Student: The target is uS7, a protein of the small ribosomal subunit, from Alphaproteobacteria. The site spans helices, strands and nearby loops, and the binder is a nanobody.

Target sequence: MSRRHKVLAREIIPDPKFSDFVVAKFMNAIMLHGKKSVAEKIVYDSFELIQKKVKQDPVVLFHQAIYHVGPYIEVRSRRIGGATYQVPGEVRQERRQALAIRWLIEASRKRNETTMIARLSSEIIDAANNRGVAVKKREDAHKVADANRAFSHYRW

Starting nanobody: QVQLQESGGGLVQPGGSLTLSCAASGYPFRKYLEGWFRQAPGKENEGVAAIYAETGSTTYADSVKGRFTISRDNAKDTVYLRMNSLKPEDTAIYYCASIYIGEEPEDSKLYWGQGTQVTVSS

Predicted starting complex, target first:
């Protein structure tokens, strides 16, 4: 029997506090210059601030934020005969999660709060409630993809 | 800030013609696609015609093929929709729309004009 033989062969170890793989991916994405302990402190302190602000489980809110930010459709640029085209397509689950993580971080960094901890906590709360800068980025991506799809039916 | 301004709408009799224009202003990054949508009362927004900036290729909804022509004047940064043989079914608010391409998919932006009314009625 193999409790110690269970190995996460796929590069991602869950976070040490919540045993959550998505939180671990979020920490890796925040990490600058290989400073993992700084990223961990930022994320865990942001989660503590979330709980103080809204009195809810911050891991649950974080997953709600990921859910709201991840796009279902996007455009990808493709070169065909020397011209560049935007090709609309559905977004696979792994890429939705990766984009949501990236967009949450980018949106947080653009906020006006004094610390990264405050910026992350506010953006995660907003995204969990289907608002904020990261959610707006998803909305814009959907609008561009939908417009491309509407005209692609007429290219034939 | 890219801004799109439609003009040329109005009241016209069946069988008549109108030309809509959509002037762009601001500092657009790279144009990818410019086109027209319309929304008739109680109906969904419908794509009418589009032109691709790089190739000049055009597309049209089946309901307007042969009657409408989309074109672009690069010097004026203006897109035109020439509408001939107008029918009462063409009555709608017409919106121009432009997609500007960025380096990443999320950098692309969709811009809308405010709309111009076209009414085909005797």
């Amino acid at each position: 029997m193999s409790r110690r033989h269970k190995v996460l062969a796929r590069e991602i170890i869950p976070d040490p506090k919540f045993s959550d793989f998505v939180v671990a991916k979020f920490m890796n994405a925040i990490m600058l210059h290989g400073k993992k302990s700084v990223a961990e402190k930022i994320v865990y302190d942001s989660f503590e601030l979330i709980q103080k602000k809204v009195k809810q489980d911050p891991v649950v809110l974080f997953h709600q934020a990921i859910y709201h930010v991840g796009p279902y459709i996007e455009v990808r640029s493709r070169r065909i005969g020397g011209a560049t085209y935007q090709v609309p397509g559905e977004v696979r689950q792994e890429r939705r999660q990766a984009l949501a993580i990236r967009w949450l971080i980018e949106a947080s960094r653009k906020r006006n709060e004094t610390t990264m901890i405050a910026r992350l906590s506010s953006e995660i709360i907003d995204a969990a409630n289907n608002r904020g800068v990261a959610v707006k980025k998803r909305e814009d991506a959907h609008k561009v993809a939908d417009a491309n799809r509407a005209f692609s039916h007429y290219r034939w | 800030q890219v801004q799109l301004q439609e003009s040329g709408g109005g009241l016209v009799q069946p069988g008549g013609s109108l030309t809509l224009s959509c002037a762009a202003s601001g500092y657009p990054f790279r144009k990818y696609l410019e086109g027209w949508f319309r929304q008739a009362p109680g109906k969904e927004n419908e794509g009418v015609a589009a032109i691709y900036a790089e190739t000049g290729s055009t597309t049209y909804a089946d309901s307007v093929k042969g009657r409408f022509t989309i074109s672009r004047d690069n010097a004026k940064d203006t897109v035109y929709l020439r509408m001939n043989s107008l029918k009462p079914e063409d009555t709608a608010i017409y919106y121009c729309a432009s997609i500007y391409i960025g380096e990443e998919p999320e950098d692309s932006k969709l811009y809308w004009g405010q709309g111009t009314q076209v009414t085909v009625s005797s």

How should I read the results?

Tutor: All structures and outcomes here are model predictions, not experimental findings. Numbering runs sequentially along each chain, without an antibody scheme. Each step makes substitutions in the template, the best nanobody so far, and is compared with it.

Student: Evaluate Thr59 to Phe in CDR2 with Leu110 to Ile in CDR3: better binder, worse, or equivalent?

Tutor: Worse, by prediction, so the template stays. Position 59 moves from the target's Arg155 to Phe151, and position 110 trades the target's Lys143 and Ala147 for Val144. The nanobody shifts, gaining some CDR3 contacts, but its Tyr32 loses the target's Tyr85 and Gln86. Neither substitution can be blamed individually.

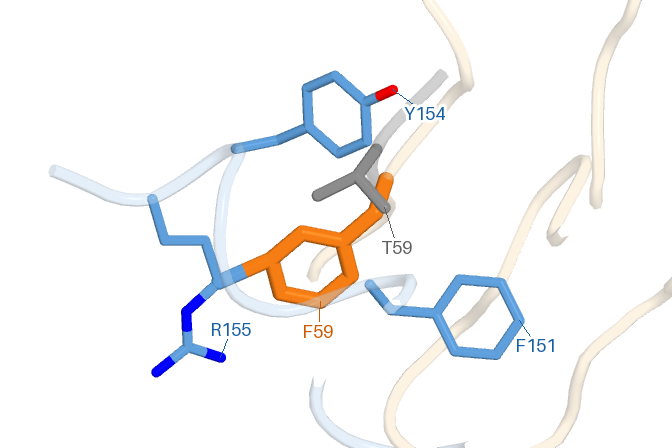
Thr59 to Phe near the target's Phe151, Tyr154 and Arg155, with the old side chain gray, the new one orange and target residues blue. Only one of the repeated predictions is pictured each time, with dashes for its possible hydrogen bonds; a bond that most other predictions lack is treated as absent in the text.

Student: Suppose Ser57 to Asp in CDR2 and Pro105 to Leu in CDR3 were present. Would binding be poorer?

Tutor: No, it is predicted to be better, and both enter the template. Ser57 has no steady partner, whereas Asp57 hydrogen bonds to the target's Tyr85. Pro105 meets only the target's Val75, while the longer leucine also reaches Arg76, Ser77 and Gln86. Either the polar link or the wider packing could be responsible.

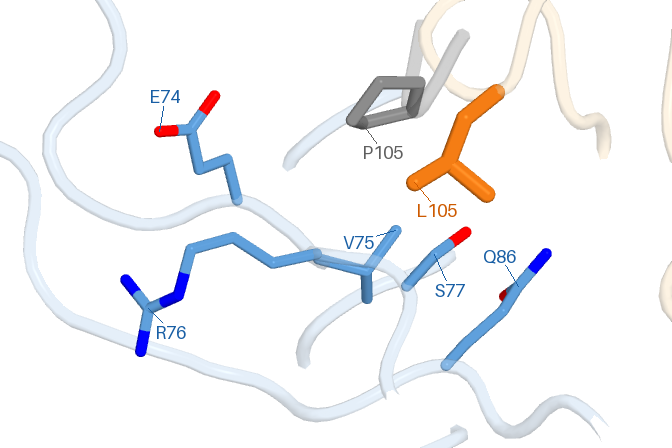
Pro105 to Leu beside the target's Val75, Arg76, Ser77 and Gln86.

Student: Categorise Leu33 to Arg in CDR1 with Ser108 to Asn in CDR3: affinity-enhancing, reducing, or neutral?

Tutor: Affinity-enhancing in the model, and both are carried forward. Arg33 keeps leucine's contact with the target's Phe151, reaches Gln86, and hydrogen bonds to Ser152 and the Phe151 backbone. Position 108 stays against the target's Val144 but switches its hydrogen bond from Gln86 to the Val75 backbone. The pose shifts, and the binder's Tyr52 takes over from Tyr32 at the target's Gln86. Both new side chains seem suited to reaching exposed backbone.

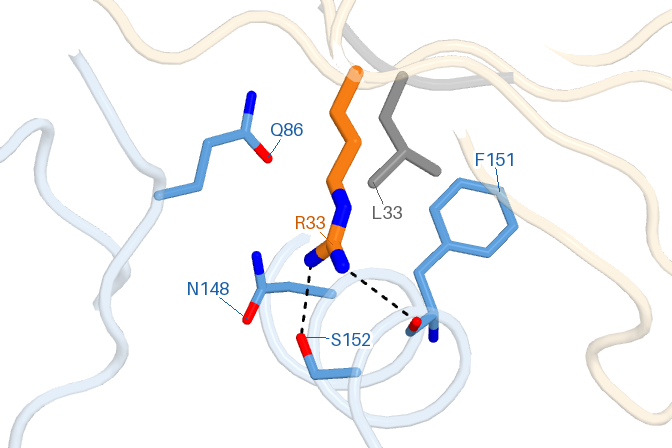
Leu33 to Arg among the target's Gln86, Asn148, Phe151 and Ser152.

Student: Evaluate Tyr32 to Asn in CDR1: better, worse, or equivalent?

Tutor: A better predicted binder, which becomes the template. Both side chains only graze the target's Gln86. Elsewhere, the binder's Asp62 gains contact with the target's Trp156, and Arg33 lets go of Gln86. These contacts don't clearly explain the gain.

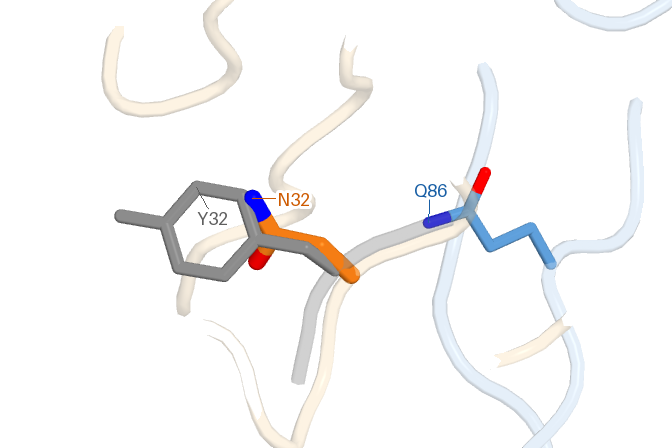
Tyr32 to Asn near the target's Gln86.

Student: Suppose CDR3 carried Ile99 to Met and Leu110 to Tyr. Would binding suffer?

Tutor: Yes, severely, by prediction, and the pair is dropped. In the template, Ile99 nestles among the target's Gln86, Ala147, Asn148 and Phe151, with a backbone hydrogen bond to Gln86, while Leu110 rests on Lys143 and Ala147. The variant cannot be placed reliably. Longer or bulkier side chains may not fit these spots.

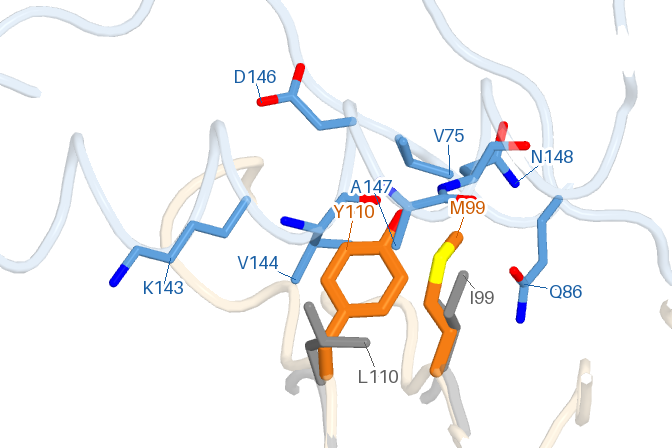
Ile99 to Met and Leu110 to Tyr, laid onto the template's pose, near the target's Gln86, Lys143, Ala147 and Asn148.

Student: How would you categorise Thr55 to His in CDR2 with Leu105 to Ser?

Tutor: Affinity-neutral in the prediction, so the template is unchanged. Thr55 only brushes the target's Ala83 and Tyr85. Histidine leans on both and hydrogen bonds to the Thr84 backbone, a link the binder's Glu54 loses. Leu105, which by now lies against the target's Pro71, Glu74, Trp103 and Ala141, gives way to a serine that contacts only Glu74, with a hydrogen bond. Gains and losses may cancel.

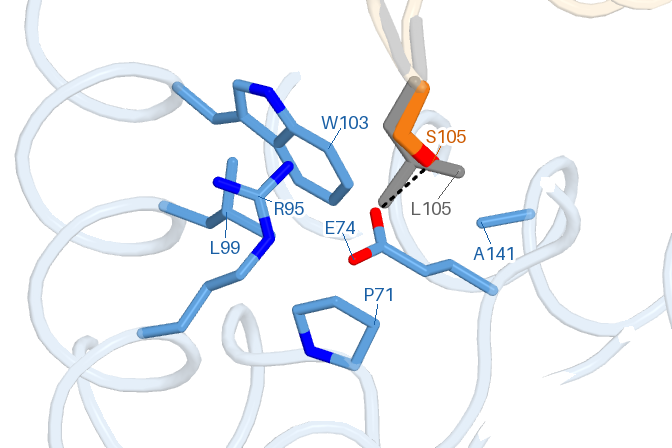
Leu105 to Ser among the target's Pro71, Glu74, Trp103 and Ala141.

Student: Evaluate Tyr52 to His in CDR2 with Ile101 to Tyr in CDR3.

Tutor: A much worse binder is predicted, and neither is kept. Tyr52 lies against the target's Tyr85 and Gln86 and bonds to the Gln86 backbone, whereas histidine offers only a hydrogen bond to Gln86. Tyr101 bonds to the target's Asn148 and still meets Val75 and Gln86, but loses isoleucine's contact with Arg76 and Ser77. The new polar links apparently cannot replace close packing along the strands.

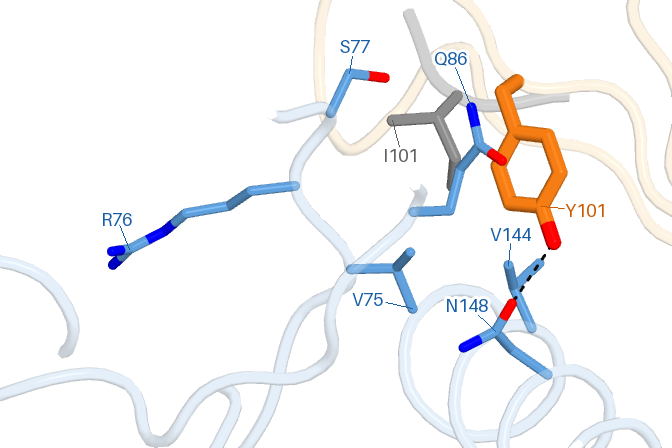
Ile101 to Tyr beside the target's Val75, Arg76, Ser77, Gln86 and Asn148.

Student: Suppose Asn108 to Met were present. Would this be a poorer binder?

Tutor: Yes, a far poorer one in the model, so Asn108 stays. No trustworthy pose emerges. Methionine has no amide to reproduce asparagine's hydrogen bond to the target's Val75 backbone, and its length may also crowd Val144.

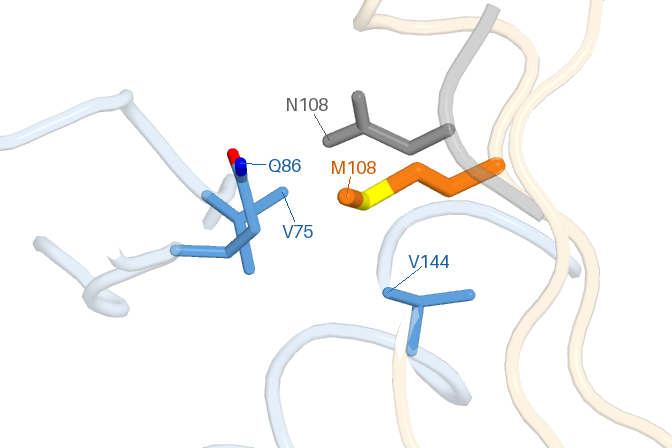
Asn108 to Met near the target's Val75, Gln86 and Val144.

Student: Categorise Arg33 to Leu with Leu105 to Pro.

Tutor: Predicted to be affinity-reducing, so these reversions are set aside. Leu33 still touches the target's Phe151 but cannot hydrogen bond to its backbone or to Ser152. Pro105 meets the target's Leu99 and Trp103, giving up Pro71, Glu74 and Ala141. Either loss could matter.

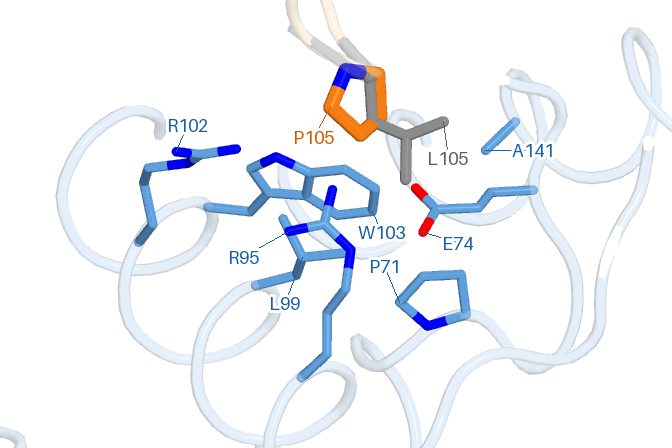
Leu105 to Pro among the target's Pro71, Glu74, Leu99, Trp103 and Ala141.

Student: Evaluate Tyr52 to Leu with Ala97 to Leu in CDR3.

Tutor: The predicted binding is far worse, and the template stands. Leu52 keeps the target's Tyr85 but loses Gln86, including the backbone hydrogen bond. Leu97 presses on the target's Phe151, which alanine hardly reaches, while the binder's Arg33 loses its bond to that residue and Asp57 its bond to Tyr85. Extra bulk may displace useful neighbours, though the change at 52 could be enough.

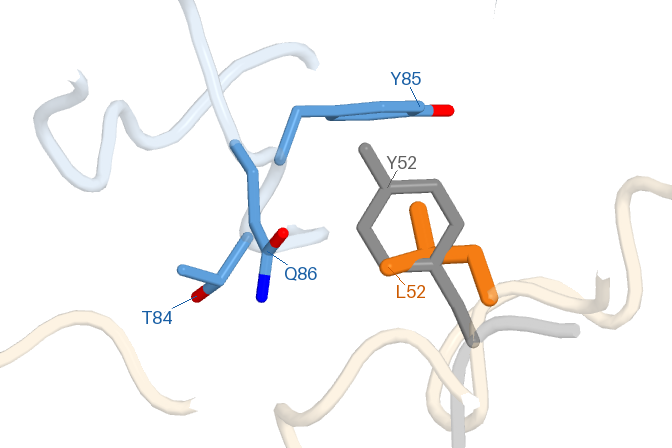
Tyr52 to Leu beside the target's Thr84, Tyr85 and Gln86.

Student: Suppose we had Asn108 to Ser alone. Would binding weaken?

Tutor: Yes, greatly, by prediction, so it is not adopted. Serine still touches the target's Val144, but the hydrogen bond to the Val75 backbone disappears, probably because serine is too short. This isolates one half of an earlier pair and shows how much the template relies on Asn108.

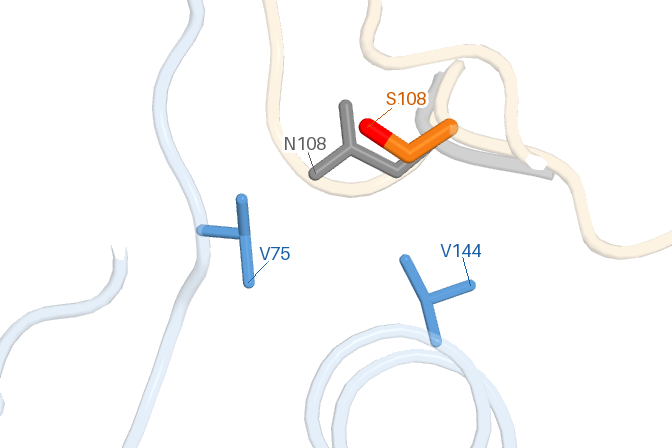
Asn108 to Ser near the target's Val75 and Val144.

Student: Which category fits Ile101 to Ser?

Tutor: Strongly affinity-reducing in the model, and Ile101 remains. Isoleucine covers the target's Val75, Arg76, Ser77 and Gln86, while serine retains only Gln86. The binder's Glu104 also loses its salt bridge to the target's Arg102, and new bonds from Arg33 to the target's Asn148 do not compensate. Isoleucine's branched, nonpolar bulk probably seats CDR3 on the strands.

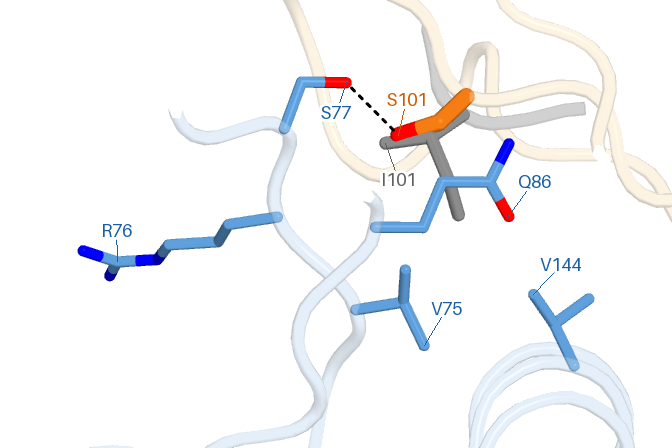
Ile101 to Ser beside the target's Val75, Arg76, Ser77 and Gln86.

Student: Evaluate Glu34 to Ala in CDR1 with Asn108 to Phe.

Tutor: Much worse by prediction, so both are discarded. No dependable placement is found. Glu34 only skims the target's Phe151, and its role is not isolated. Phenylalanine cannot supply the hydrogen bond to the target's Val75, which fits the methionine and serine results at 108.

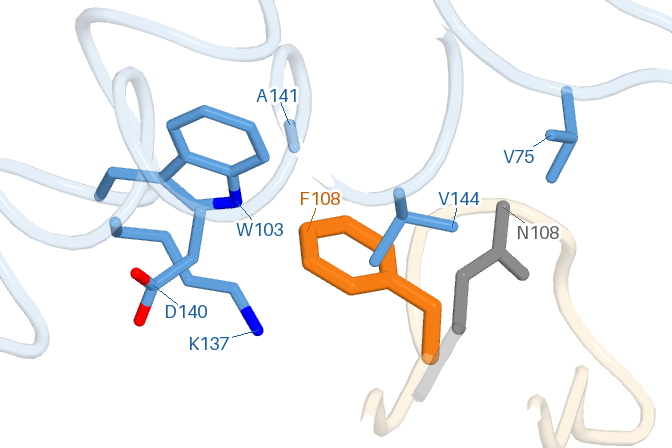
Asn108 to Phe near the target's Val75, Trp103, Ala141 and Val144.

Student: Suppose Tyr52 to Trp came with Lys109 to Ile in CDR3. Would the binder be poorer?

Tutor: Yes, it is expected to be far poorer, and the template holds. Tryptophan preserves contact with the target's Tyr85 and Gln86 but not the hydrogen bond to the Gln86 backbone. Position 109 only grazes the target's Val144 either way. Every replacement of Tyr52 loses that backbone bond, suggesting it matters, although each comes with a second substitution.

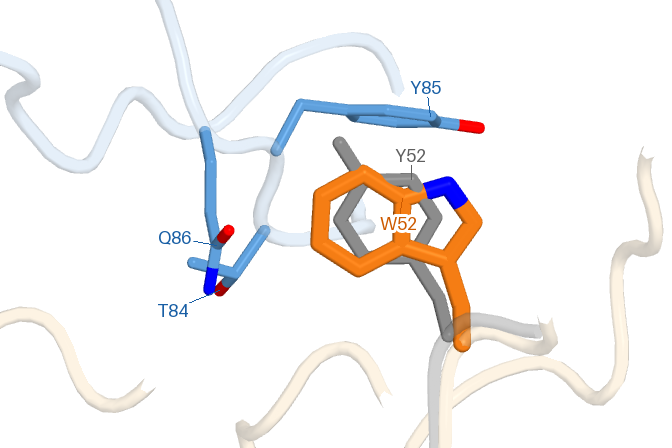
Tyr52 to Trp beside the target's Thr84, Tyr85 and Gln86.

Student: Categorise Gly35 to Trp in CDR1.

Tutor: Sharply affinity-reducing, as predicted, so glycine stays. Gly35 sits at the edge of contact with the target's Phe151, and with tryptophan the model finds no convincing complex. The large ring may obstruct Phe151 or disturb the nanobody itself.

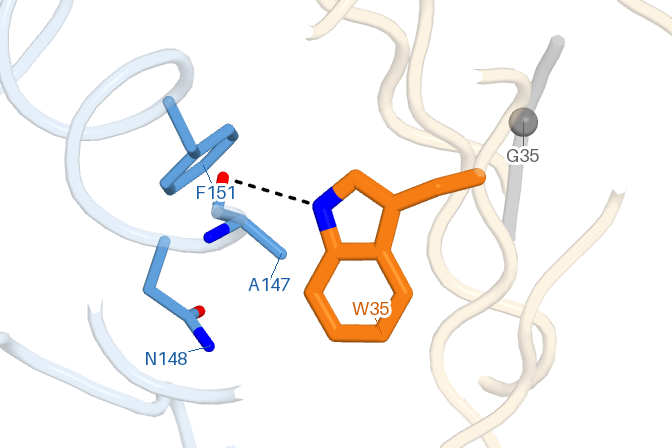
Gly35 to Trp near the target's Ala147, Asn148 and Phe151.

Student: Evaluate Arg33 to Leu with Ala50 to Val in CDR2.

Tutor: A far worse predicted binder, so neither is retained. Leu33 touches the target's Gln86 but loses Phe151 and Ser152. Valine meets Phe151 as alanine does, yet the binder's Tyr52 loses the target's Gln86 and Glu54 its bond to Thr84. Lost arginine bonds and crowding by valine are both plausible causes.

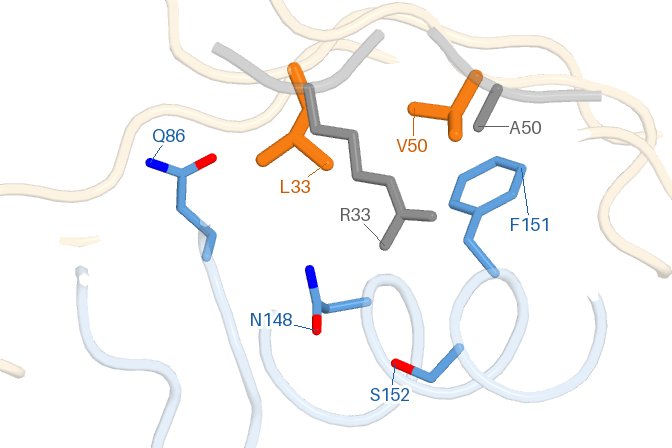
Arg33 to Leu and Ala50 to Val near the target's Gln86, Phe151 and Ser152.

Student: Suppose Ile99 to Lys and Ile101 to Met were present. Would binding be poorer?

Tutor: Yes, much poorer in the prediction, and the pair is dropped. The variant has no reliable pose. Lysine would put a charge where Ile99 meets the target's Ala147 and Phe151, and flexible methionine may cover the Val75 strand less snugly than isoleucine. Their effects cannot be separated.

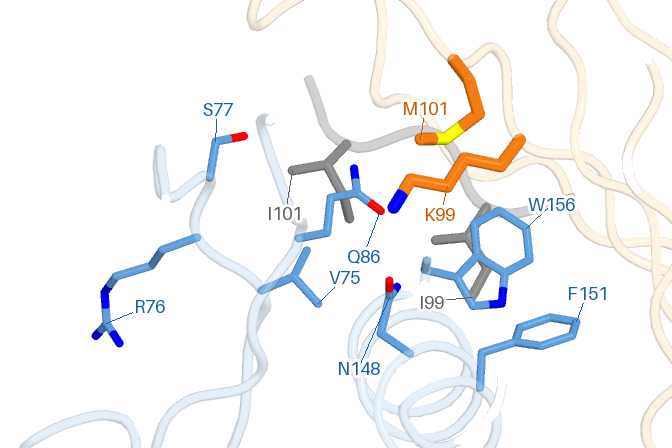
Ile99 to Lys and Ile101 to Met among the target's Val75, Ser77, Gln86, Asn148 and Phe151.

Student: Which design is best overall?

Tutor: The template carrying Tyr32 to Asn, Leu33 to Arg, Ser57 to Asp, Pro105 to Leu and Ser108 to Asn. It is predicted to bind far better than the start, with a confidently modelled interface.

Final nanobody: QVQLQESGGGLVQPGGSLTLSCAASGYPFRKNREGWFRQAPGKENEGVAAIYAETGDTTYADSVKGRFTISRDNAKDTVYLRMNSLKPEDTAIYYCASIYIGEELEDNKLYWGQGTQVTVSS

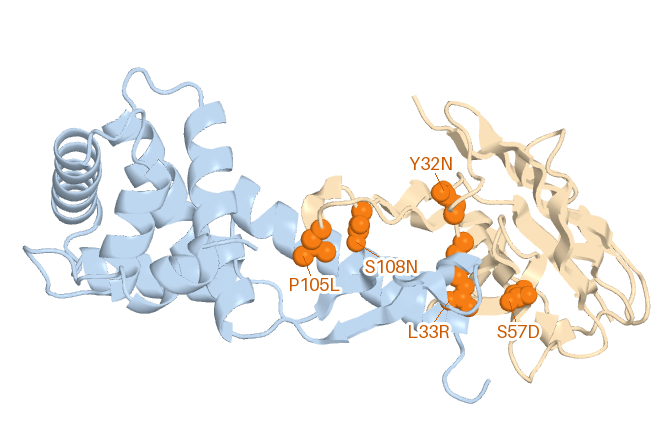
The whole final complex, with the target pale blue, the binder pale orange and side chains that differ from the start as orange spheres.

Student: So what does this target want from a binder?

Tutor: The predictions favor snug nonpolar packing combined with hydrogen bonds to the target's backbone. Single substitutions give the clearest support to the binder's Asn108, bonding to the target's Val75, and Ile101, covering the adjoining strand surface. Paired changes point to Tyr52 at the target's Gln86, Arg33 at Phe151 and Ser152, and Ile99 between Gln86 and Phe151. The binder's Asp57 and Leu105 help as a pair, though 105 appears more tolerant, and Asn is favored over Tyr at 32.

The predictions argue against shrinking Ile101, against serine or nonpolar side chains at 108, and against losing the bonds from 33 and 52. They also disfavor bulk at Gly35 and, less certainly, at Ala50 and Ala97, where small residues seem to leave room for the target's Phe151.